Target, a VOC family protein from Bacillaceae: MAYFTGLLQTNLYVKDINQASKWYQDILGFTIAADYGTTVILAFGDSPSYDEGKSGIPVLCLIESKDAEAGRNTTHPVLGISKEHCKDLYDELKKNDVEVEESPSHKGHFKFYDSDGNMLEAFCPGIYD

Starting design, an 83-residue minibinder: SREARELIEAIQEVLSEYGEDSEEAKEIMSILYRLVSVEDPDELEALKKRLQALVNDFGQDHGVPRLRVQHLLRAIDNYVESR

Predicted structure:
Amino acid sequence: MAYFTGLLQTNLYVKDINQASKWYQDILGFTIAADYGTTVILAFGDSPSYDEGKSGIPVLCLIESKDAEAGRNTTHPVLGISKEHCKDLYDELKKNDVEVEESPSHKGHFKFYDSDGNMLEAFCPGIYD
Amino acid sequence: SREARELIEAIQEVLSEYGEDSEEAKEIMSILYRLVSVEDPDELEALKKRLQALVNDFGQDHGVPRLRVQHLLRAIDNYVESR
Repeated sequence: MAYFTGLLQTNLYVKDINQASKWYQDILGFTIAADYGTTVILAFGDSPSYDEGKSGIPVLCLIESKDAEAGRNTTHPVLGISKEHCKDLYDELKKNDVEVEESPSHKGHFKFYDSDGNMLEAFCPGIYD
Repeated sequence: SREARELIEAIQEVLSEYGEDSEEAKEIMSILYRLVSVEDPDELEALKKRLQALVNDFGQDHGVPRLRVQHLLRAIDNYVESR
């Protein structure tokens, strides 16, 4: 019997919740599942109501912090690139002045940074098959 | 109202457990009591935002588990939507 049902959310700390939330929506295409002011729940697609993990659909949680925690993640999420964008996301992010990994060995697998310096990793499933 | 009492009780429970008698807890309750009595929609929205920020900061400062904090933030949101 498994103790856990899945990954519910990962937490990222940001200095300015409004700026970061806008950046995630505008640049990365997230949608807001819940806006609690200094805490914002982001969904990867259509924006269902946030249900505290009952649906089992994972989310990103942005948390405003005025202290040194903002932009200092010691682990990072790996985000799956949709099949439609596996060949063009890297270049699109560079075009939008996103800090991306220099010269990745495969454009479907690279690290990049959000507007607060949080590290994220993008990965297109199947590229190493 | 019943909804207001339920919200007050939920928030008080967390404040009592993690920071009874703290200045932060007193400010949260002050804003909460204003929230449940205000009639002006613009003031209601401003108090909601203030309360949610204070609850978030309390949680960070006093070590309240993240999901308990998020539960309260959602409860505040639901209360205001029910008004």

The site lay mainly on the target's strands and adjoining loops. The strands presented aromatic and aliphatic side chains (Y36, I41, I63) alongside polar ones (Q9, T39, E64), while the loops contributed T38, Y50, D51, E52, S65 and K66.

The starting binder met this surface with helices 3 and 4. On helix 3, Q52 rested against target Y36, N56 hydrogen-bonded to target T39, and Q60 bonded to the backbone of target E64. On helix 4, R66 contacted target T39 and I63, Q70 hydrogen-bonded to target Q9 and Y50, and H71 and R74 engaged target E52. Binder L73, R74 and D77 also lay against target Y36.

All structures and binding outcomes here were computed, and none was measured experimentally.

## Variant 1: Q52F and L73M

After Q52F and L73M, the binder showed a large predicted gain in affinity over the starting design. Both positions kept their partners: F52 on helix 3 lay against target Y36, and M73 on helix 4 against target Y36 and T39. Elsewhere, binder N56 gained a hydrogen bond to the backbone of target E64, and binder R74 reached target D51.

A phenyl ring and a flexible methionine plausibly fitted around the tyrosine better than the original pair, although the gain could not be divided between them. Both edits were carried forward into the baseline, the best design so far.

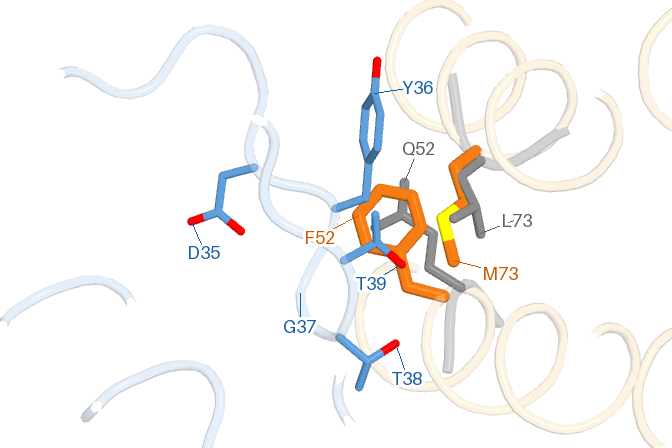
Q52F and L73M near target Y36 and T39, with old side chains in gray, new ones in orange and target residues in blue. Each close-up shows one of several predicted models, with close polar atoms joined by dashes; the text goes by what most predictions agree on, which may be fewer bonds.

## Variant 2: F52V and Q70M

In predicted binding, the variant with F52V and Q70M was severely impaired. In the baseline, F52 covered target Y36, and Q70 on helix 4 hydrogen-bonded to target Q9 and Y50. The variant could not be placed reliably on the target, so its contacts were unknown. Valine offers less surface than phenylalanine, and methionine cannot reproduce an amide's hydrogen bonds, so either edit could have been responsible. Neither was kept.

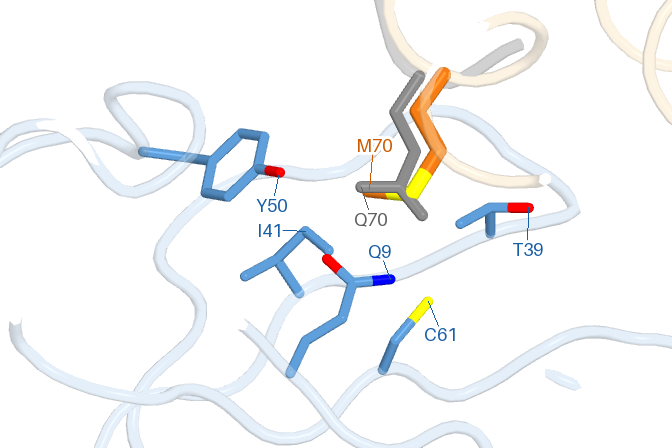
Q70M with target Q9, I41 and Y50.

## Variant 3: Q60R

For Q60R, binding was expected to be weaker than the baseline's. The glutamine on helix 3 had hydrogen-bonded to the backbone of target E64, whereas arginine found no lasting partner. Binder N56 also lost its own bond to that backbone and its packing against target T38. The longer side chain probably fitted poorly where a compact amide had reached the main chain. Q60 stayed.

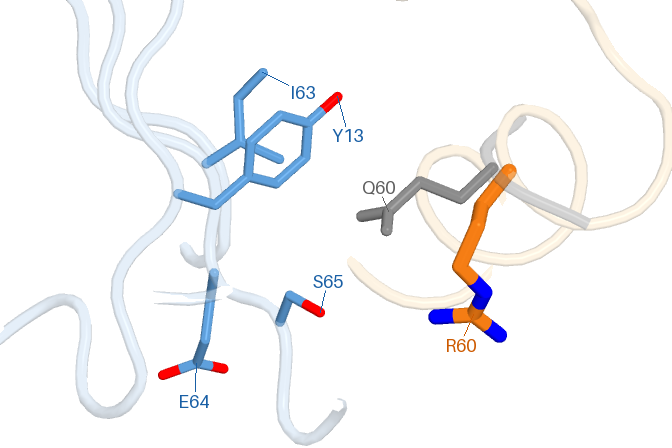
Q60R beside target I63, E64 and S65.

## Variant 4: R74Q

The computed verdict on R74Q was a greatly impaired binder. R74 on helix 4 had lain along target Y50, D51 and E52, hydrogen-bonding to the Y50 backbone and forming a salt bridge with E52. No dependable binding arrangement emerged with glutamine. Although the arginine sat near a like charge, target K54, its reach and positive charge seemed to suit this acidic loop, and it was retained.

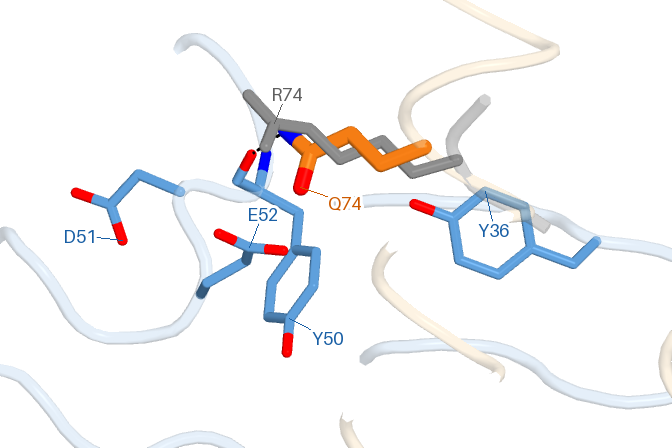
R74Q with target Y50, D51 and E52.

## Variant 5: M73Q

For M73Q, the predicted outcome was a large loss of affinity. Glutamine still touched target Y36 but gave up methionine's contact with target T39. Binder N56 lost its packing against target T38 and its bond to the target E64 backbone, and binder R74 lost its salt bridge.

Glutamine is about as long as methionine, and the original leucine had reached both Y36 and T39 on the target, which suggested that this position needed a nonpolar side chain. The baseline stood.

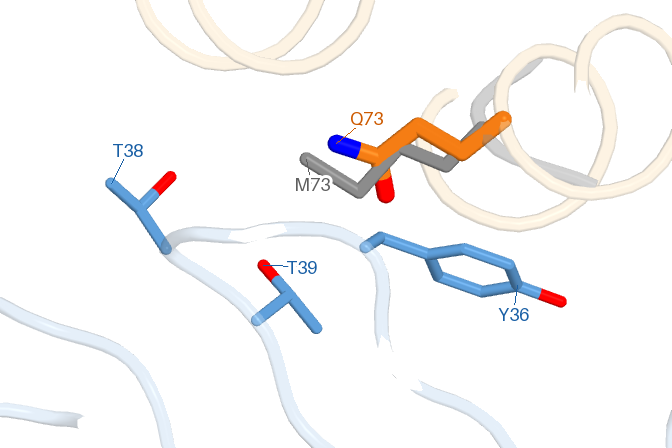
M73Q next to target Y36, T38 and T39.

## Variant 6: R74T

With R74T, modeled binding went down sharply. Threonine hydrogen-bonded to target Y36 and still touched target E52, but the salt bridge and the contacts with target Y50 and D51 were gone. Binder N56 also stopped packing against target T38. The new hydrogen bond apparently could not compensate for a short, neutral side chain leaving most of the loop unengaged. The edit was dropped.

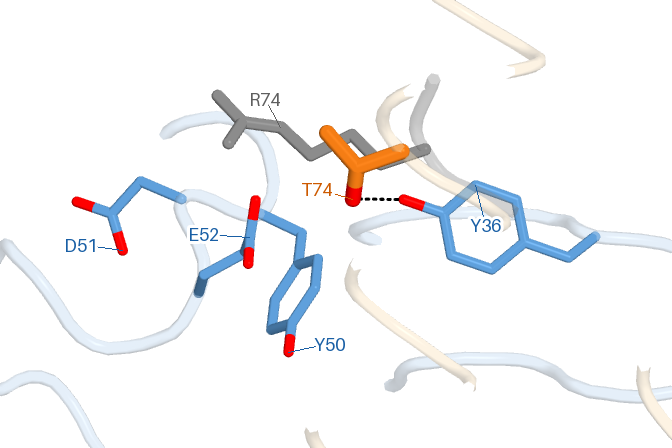
R74T with target Y36, Y50, D51 and E52.

## Variant 7: A53S

After A53S, the binder's predicted affinity was about level with the baseline's. Alanine and serine at this helix 3 position both only grazed target T38, so the added hydroxyl seemed to have little to gain or disturb. The baseline kept A53.

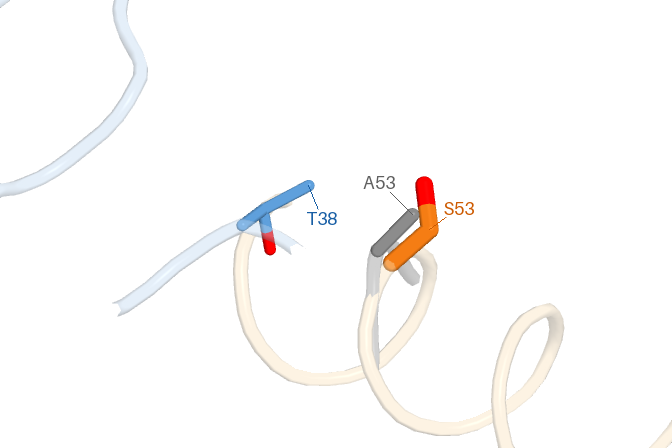
A53S near target T38.

## Variant 8: F52D and D57E

Binding of the variant with F52D and D57E was predicted to be severely impaired. Beforehand, F52 had rested on target Y36, while D57, further along helix 3, only brushed target K66. The modeled complex was too uncertain to show new contacts. Putting a small, charged carboxylate in place of an aromatic ring seemed the likelier cause, but the edits were not separated here. Both were discarded.

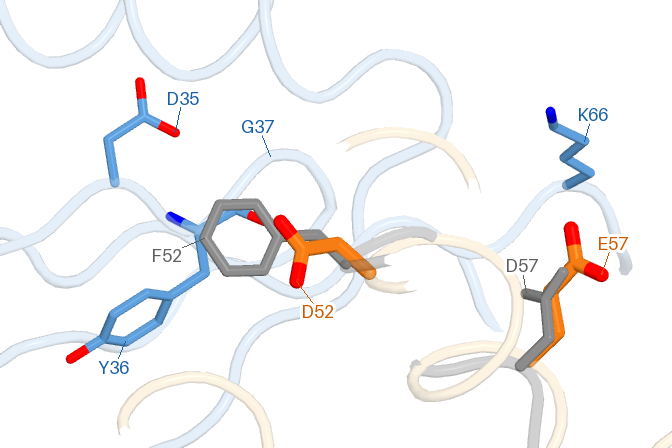
F52D and D57E with target D35, Y36 and K66.

## Variant 9: F52A

The F52A variant was expected to bind more weakly than the baseline. Where phenylalanine had packed against target Y36, alanine made only glancing contact with target Y36 and T38. As a single edit, this showed that the ring contributed in the modeled complex, probably by burying tyrosine surface that a methyl group could not cover. F52 remained.

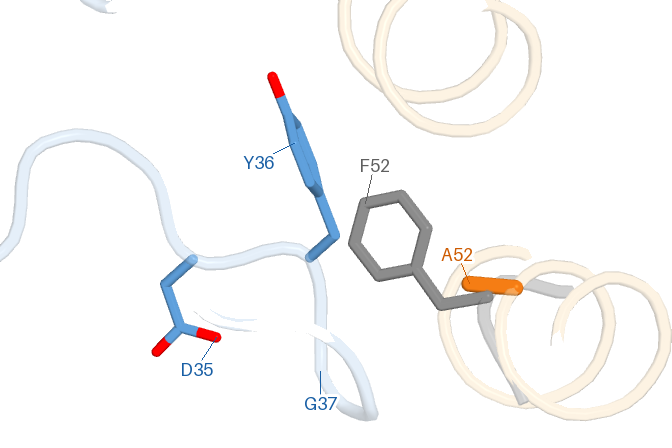
F52A beside target D35, Y36 and G37.

## Variant 10: D57Y

On D57Y, the computed verdict was an improved binder. Aspartate had hardly reached target K66, but tyrosine lay along target E64, S65 and K66 and hydrogen-bonded to E64. Its ring probably supplied a broad packing surface while its hydroxyl suited the polar surroundings. Removing a negative charge near target E64 may also have helped. D57Y joined Q52F and L73M in the baseline.

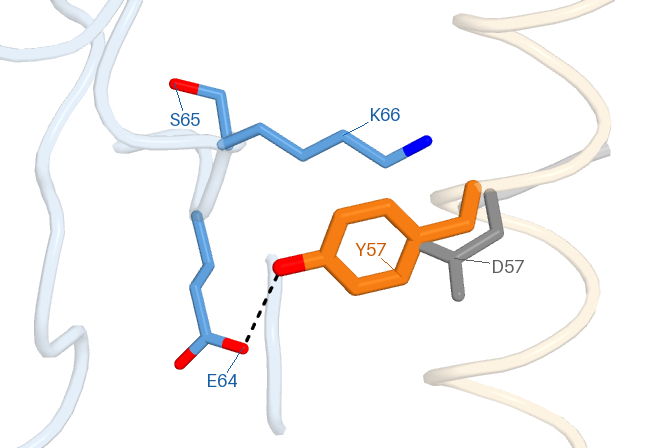
D57Y with target E64, S65 and K66.

## Variant 11: Q60W and R74Y

The prediction for Q60W with R74Y was a large loss of affinity against the new baseline. W60 touched target Y13 but gave up glutamine's bond to the target E64 backbone and its contact with target S65. Y74 still lay along target Y50, D51 and E52, without arginine's backbone hydrogen bond or salt bridge. Binder N56 and Y57 also lost their bonds to target E64, and N56 its packing against target T38.

Aromatic bulk seemed a poor substitute for these polar interactions, though each edit's share was unknown. Neither was kept.

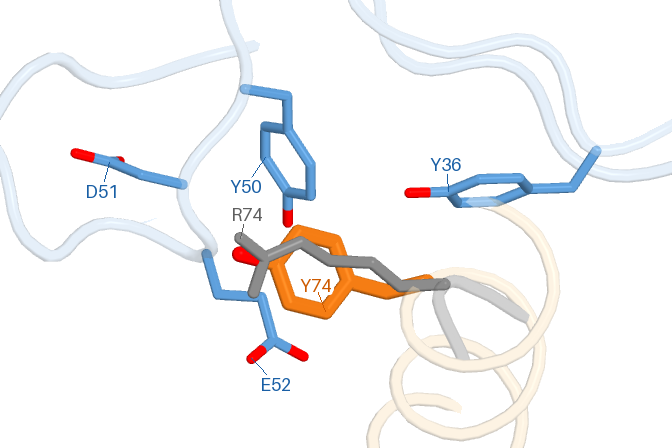
R74Y beside target Y50, D51 and E52.

## Variant 12: Q70R

With Q70R, predicted binding fell steeply. The glutamine had hydrogen-bonded to target Q9 and Y50 while nestling against target I41 and Y50. The arginine variant had no trustworthy placement, so contacts could not explain the loss directly. A longer, charged side chain may have been hard to accommodate in a partly nonpolar spot where an amide could both donate and accept hydrogen bonds. Q70 stayed.

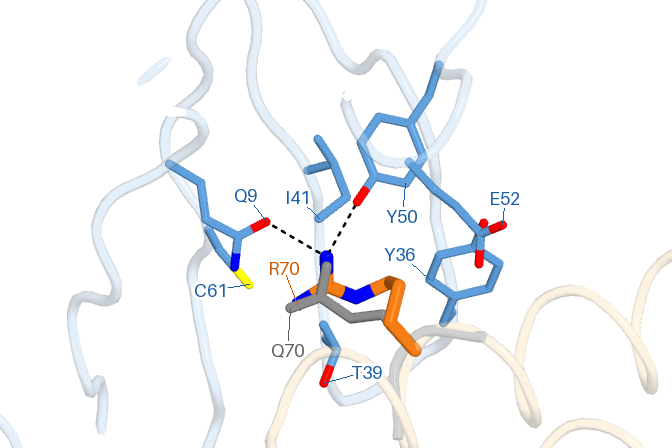
Q70R among target Q9, I41, Y50 and E52.

## Variant 13: Y57K and M73I

After Y57K and M73I, the binder showed a large loss in computed affinity relative to the baseline. Y57 had covered target E64 through K66, and M73 had met target Y36 and T39, but where their replacements sat could not be established. Lysine may have been repelled by target K66, and branched isoleucine may have lacked methionine's reach and flexibility. Neither explanation was isolated, and both edits were dropped.

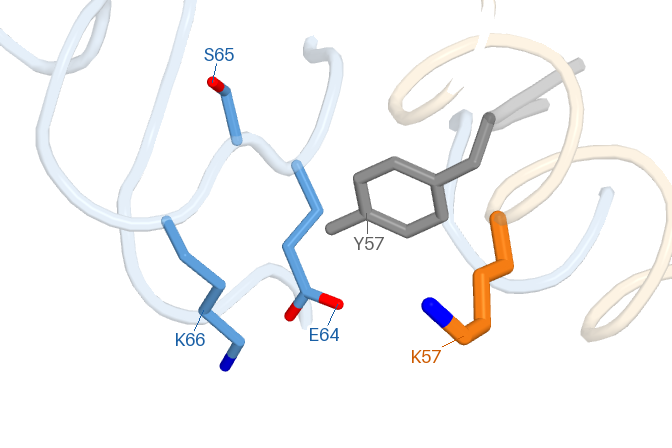
Y57K near target E64, S65 and K66.

## Variant 14: H71Y

In modeled binding, the H71Y variant was impaired. The histidine on helix 4 had both touched and hydrogen-bonded to target E52. Tyrosine kept the contact without the bond, and binder R74 no longer reached target D51. The larger ring probably placed its polar group poorly for the glutamate. H71 was retained.

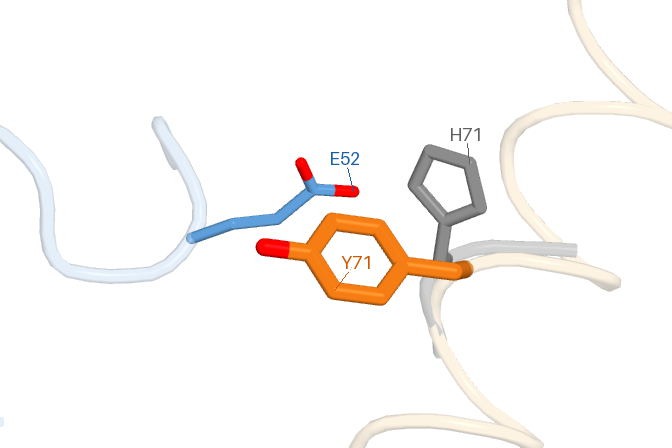
H71Y beside target E52.

## Variant 15: A53I and H71N

For A53I with H71N, binding was expected to be weaker than the baseline's. I53, like alanine, only skimmed target T38. N71 lost histidine's hydrogen bond and scarcely reached target E52, while binder R74 lost its packing against target D51 and E52. The contact changes pointed toward the shorter asparagine, although a cost from isoleucine could not be excluded. The baseline was unchanged.

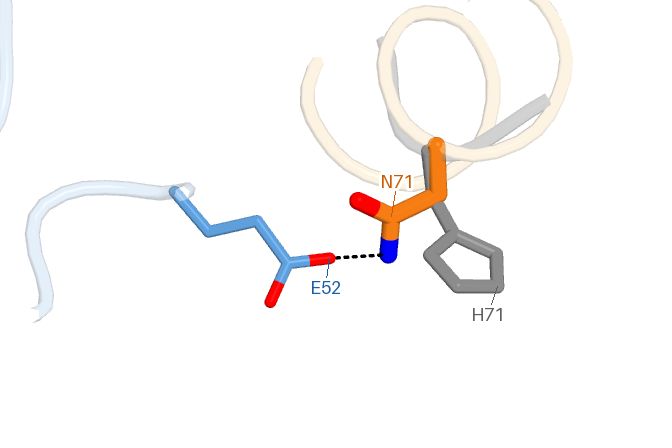
H71N with target E52.

## Variant 16: R74K

The computed verdict on R74K was a roughly equivalent binder. Lysine preserved the hydrogen bond to the target Y50 backbone and the packing against target E52, but lost the salt bridge and the contact with target D51.

The salt bridge itself therefore appeared dispensable. Set beside glutamine, threonine and tyrosine, the result suggested that what mattered was a long, positive side chain able to bond to the loop's backbone. The baseline kept R74.

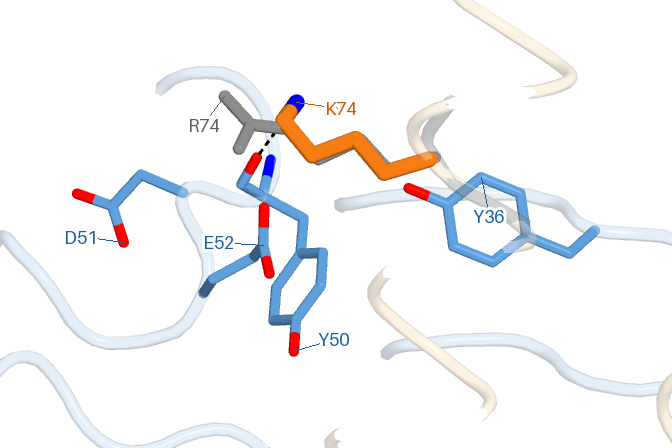
R74K next to target Y50, D51 and E52.

## Variant 17: N56Y and R66N

For N56Y with R66N, the predicted outcome was a large loss of affinity. N56 on helix 3 had hydrogen-bonded to target T38 and the target E64 backbone, while R66 on helix 4 had bonded to target T39 and leaned on target I63. The variant yielded no credible complex. Tyrosine may have been too bulky or asparagine too short, and the pair left this unresolved. Neither edit was adopted.

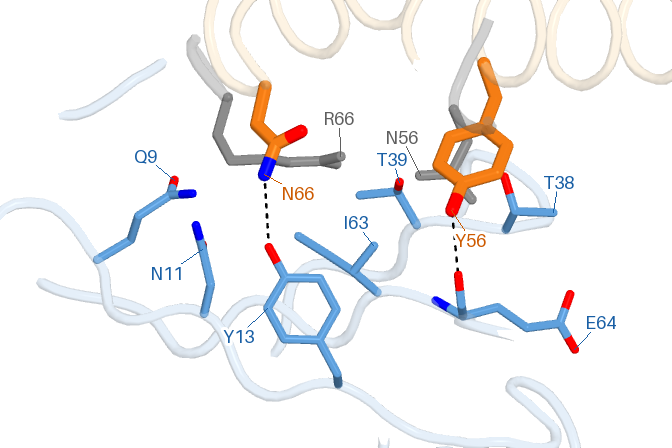
N56Y and R66N with target T38, T39, I63 and E64.

## Final design

The best design overall was variant 10, carrying Q52F, D57Y and L73M. It was predicted to bind far better than the start, and its interface was modeled with confidence, including a salt bridge between binder D61 and target K66.

Final sequence: SREARELIEAIQEVLSEYGEDSEEAKEIMSILYRLVSVEDPDELEALKKRLFALVNYFGQDHGVPRLRVQHLMRAIDNYVESR

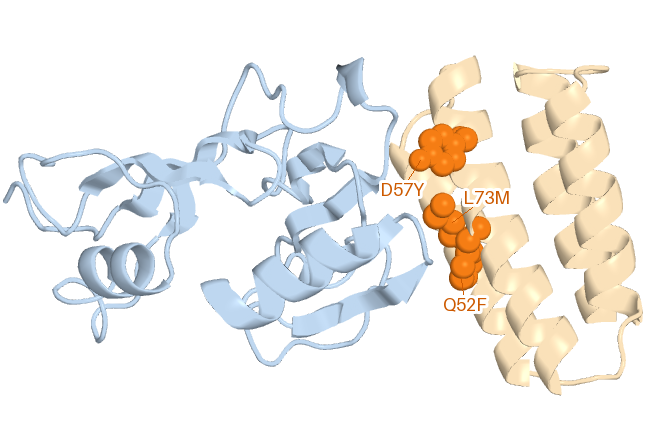
The final complex, with the target in pale blue, the binder in pale orange and the Q52F, D57Y and L73M side chains as orange spheres.

## What the target wanted

The predictions favored nonpolar cover for target Y36, from an aromatic ring at binder position 52 and methionine at 73, together with a tyrosine at 57 lying along target E64 through K66. Around these, they favored well-fitted polar groups on the binder: Q60 for the target E64 backbone, Q70 for target Q9 and Y50, H71 for target E52, and arginine or lysine at 74 for the target Y50 backbone. Binder N56 and R66 looked worth preserving, though they were changed only together, while peripheral position 53 tolerated serine.

The changes to avoid, by these predictions, were shrinking binder residue 52, making 73 polar, putting arginine at 60 or 70, and giving up the hydrogen bonds of H71 and R74, even for aromatic rings that still touched the target.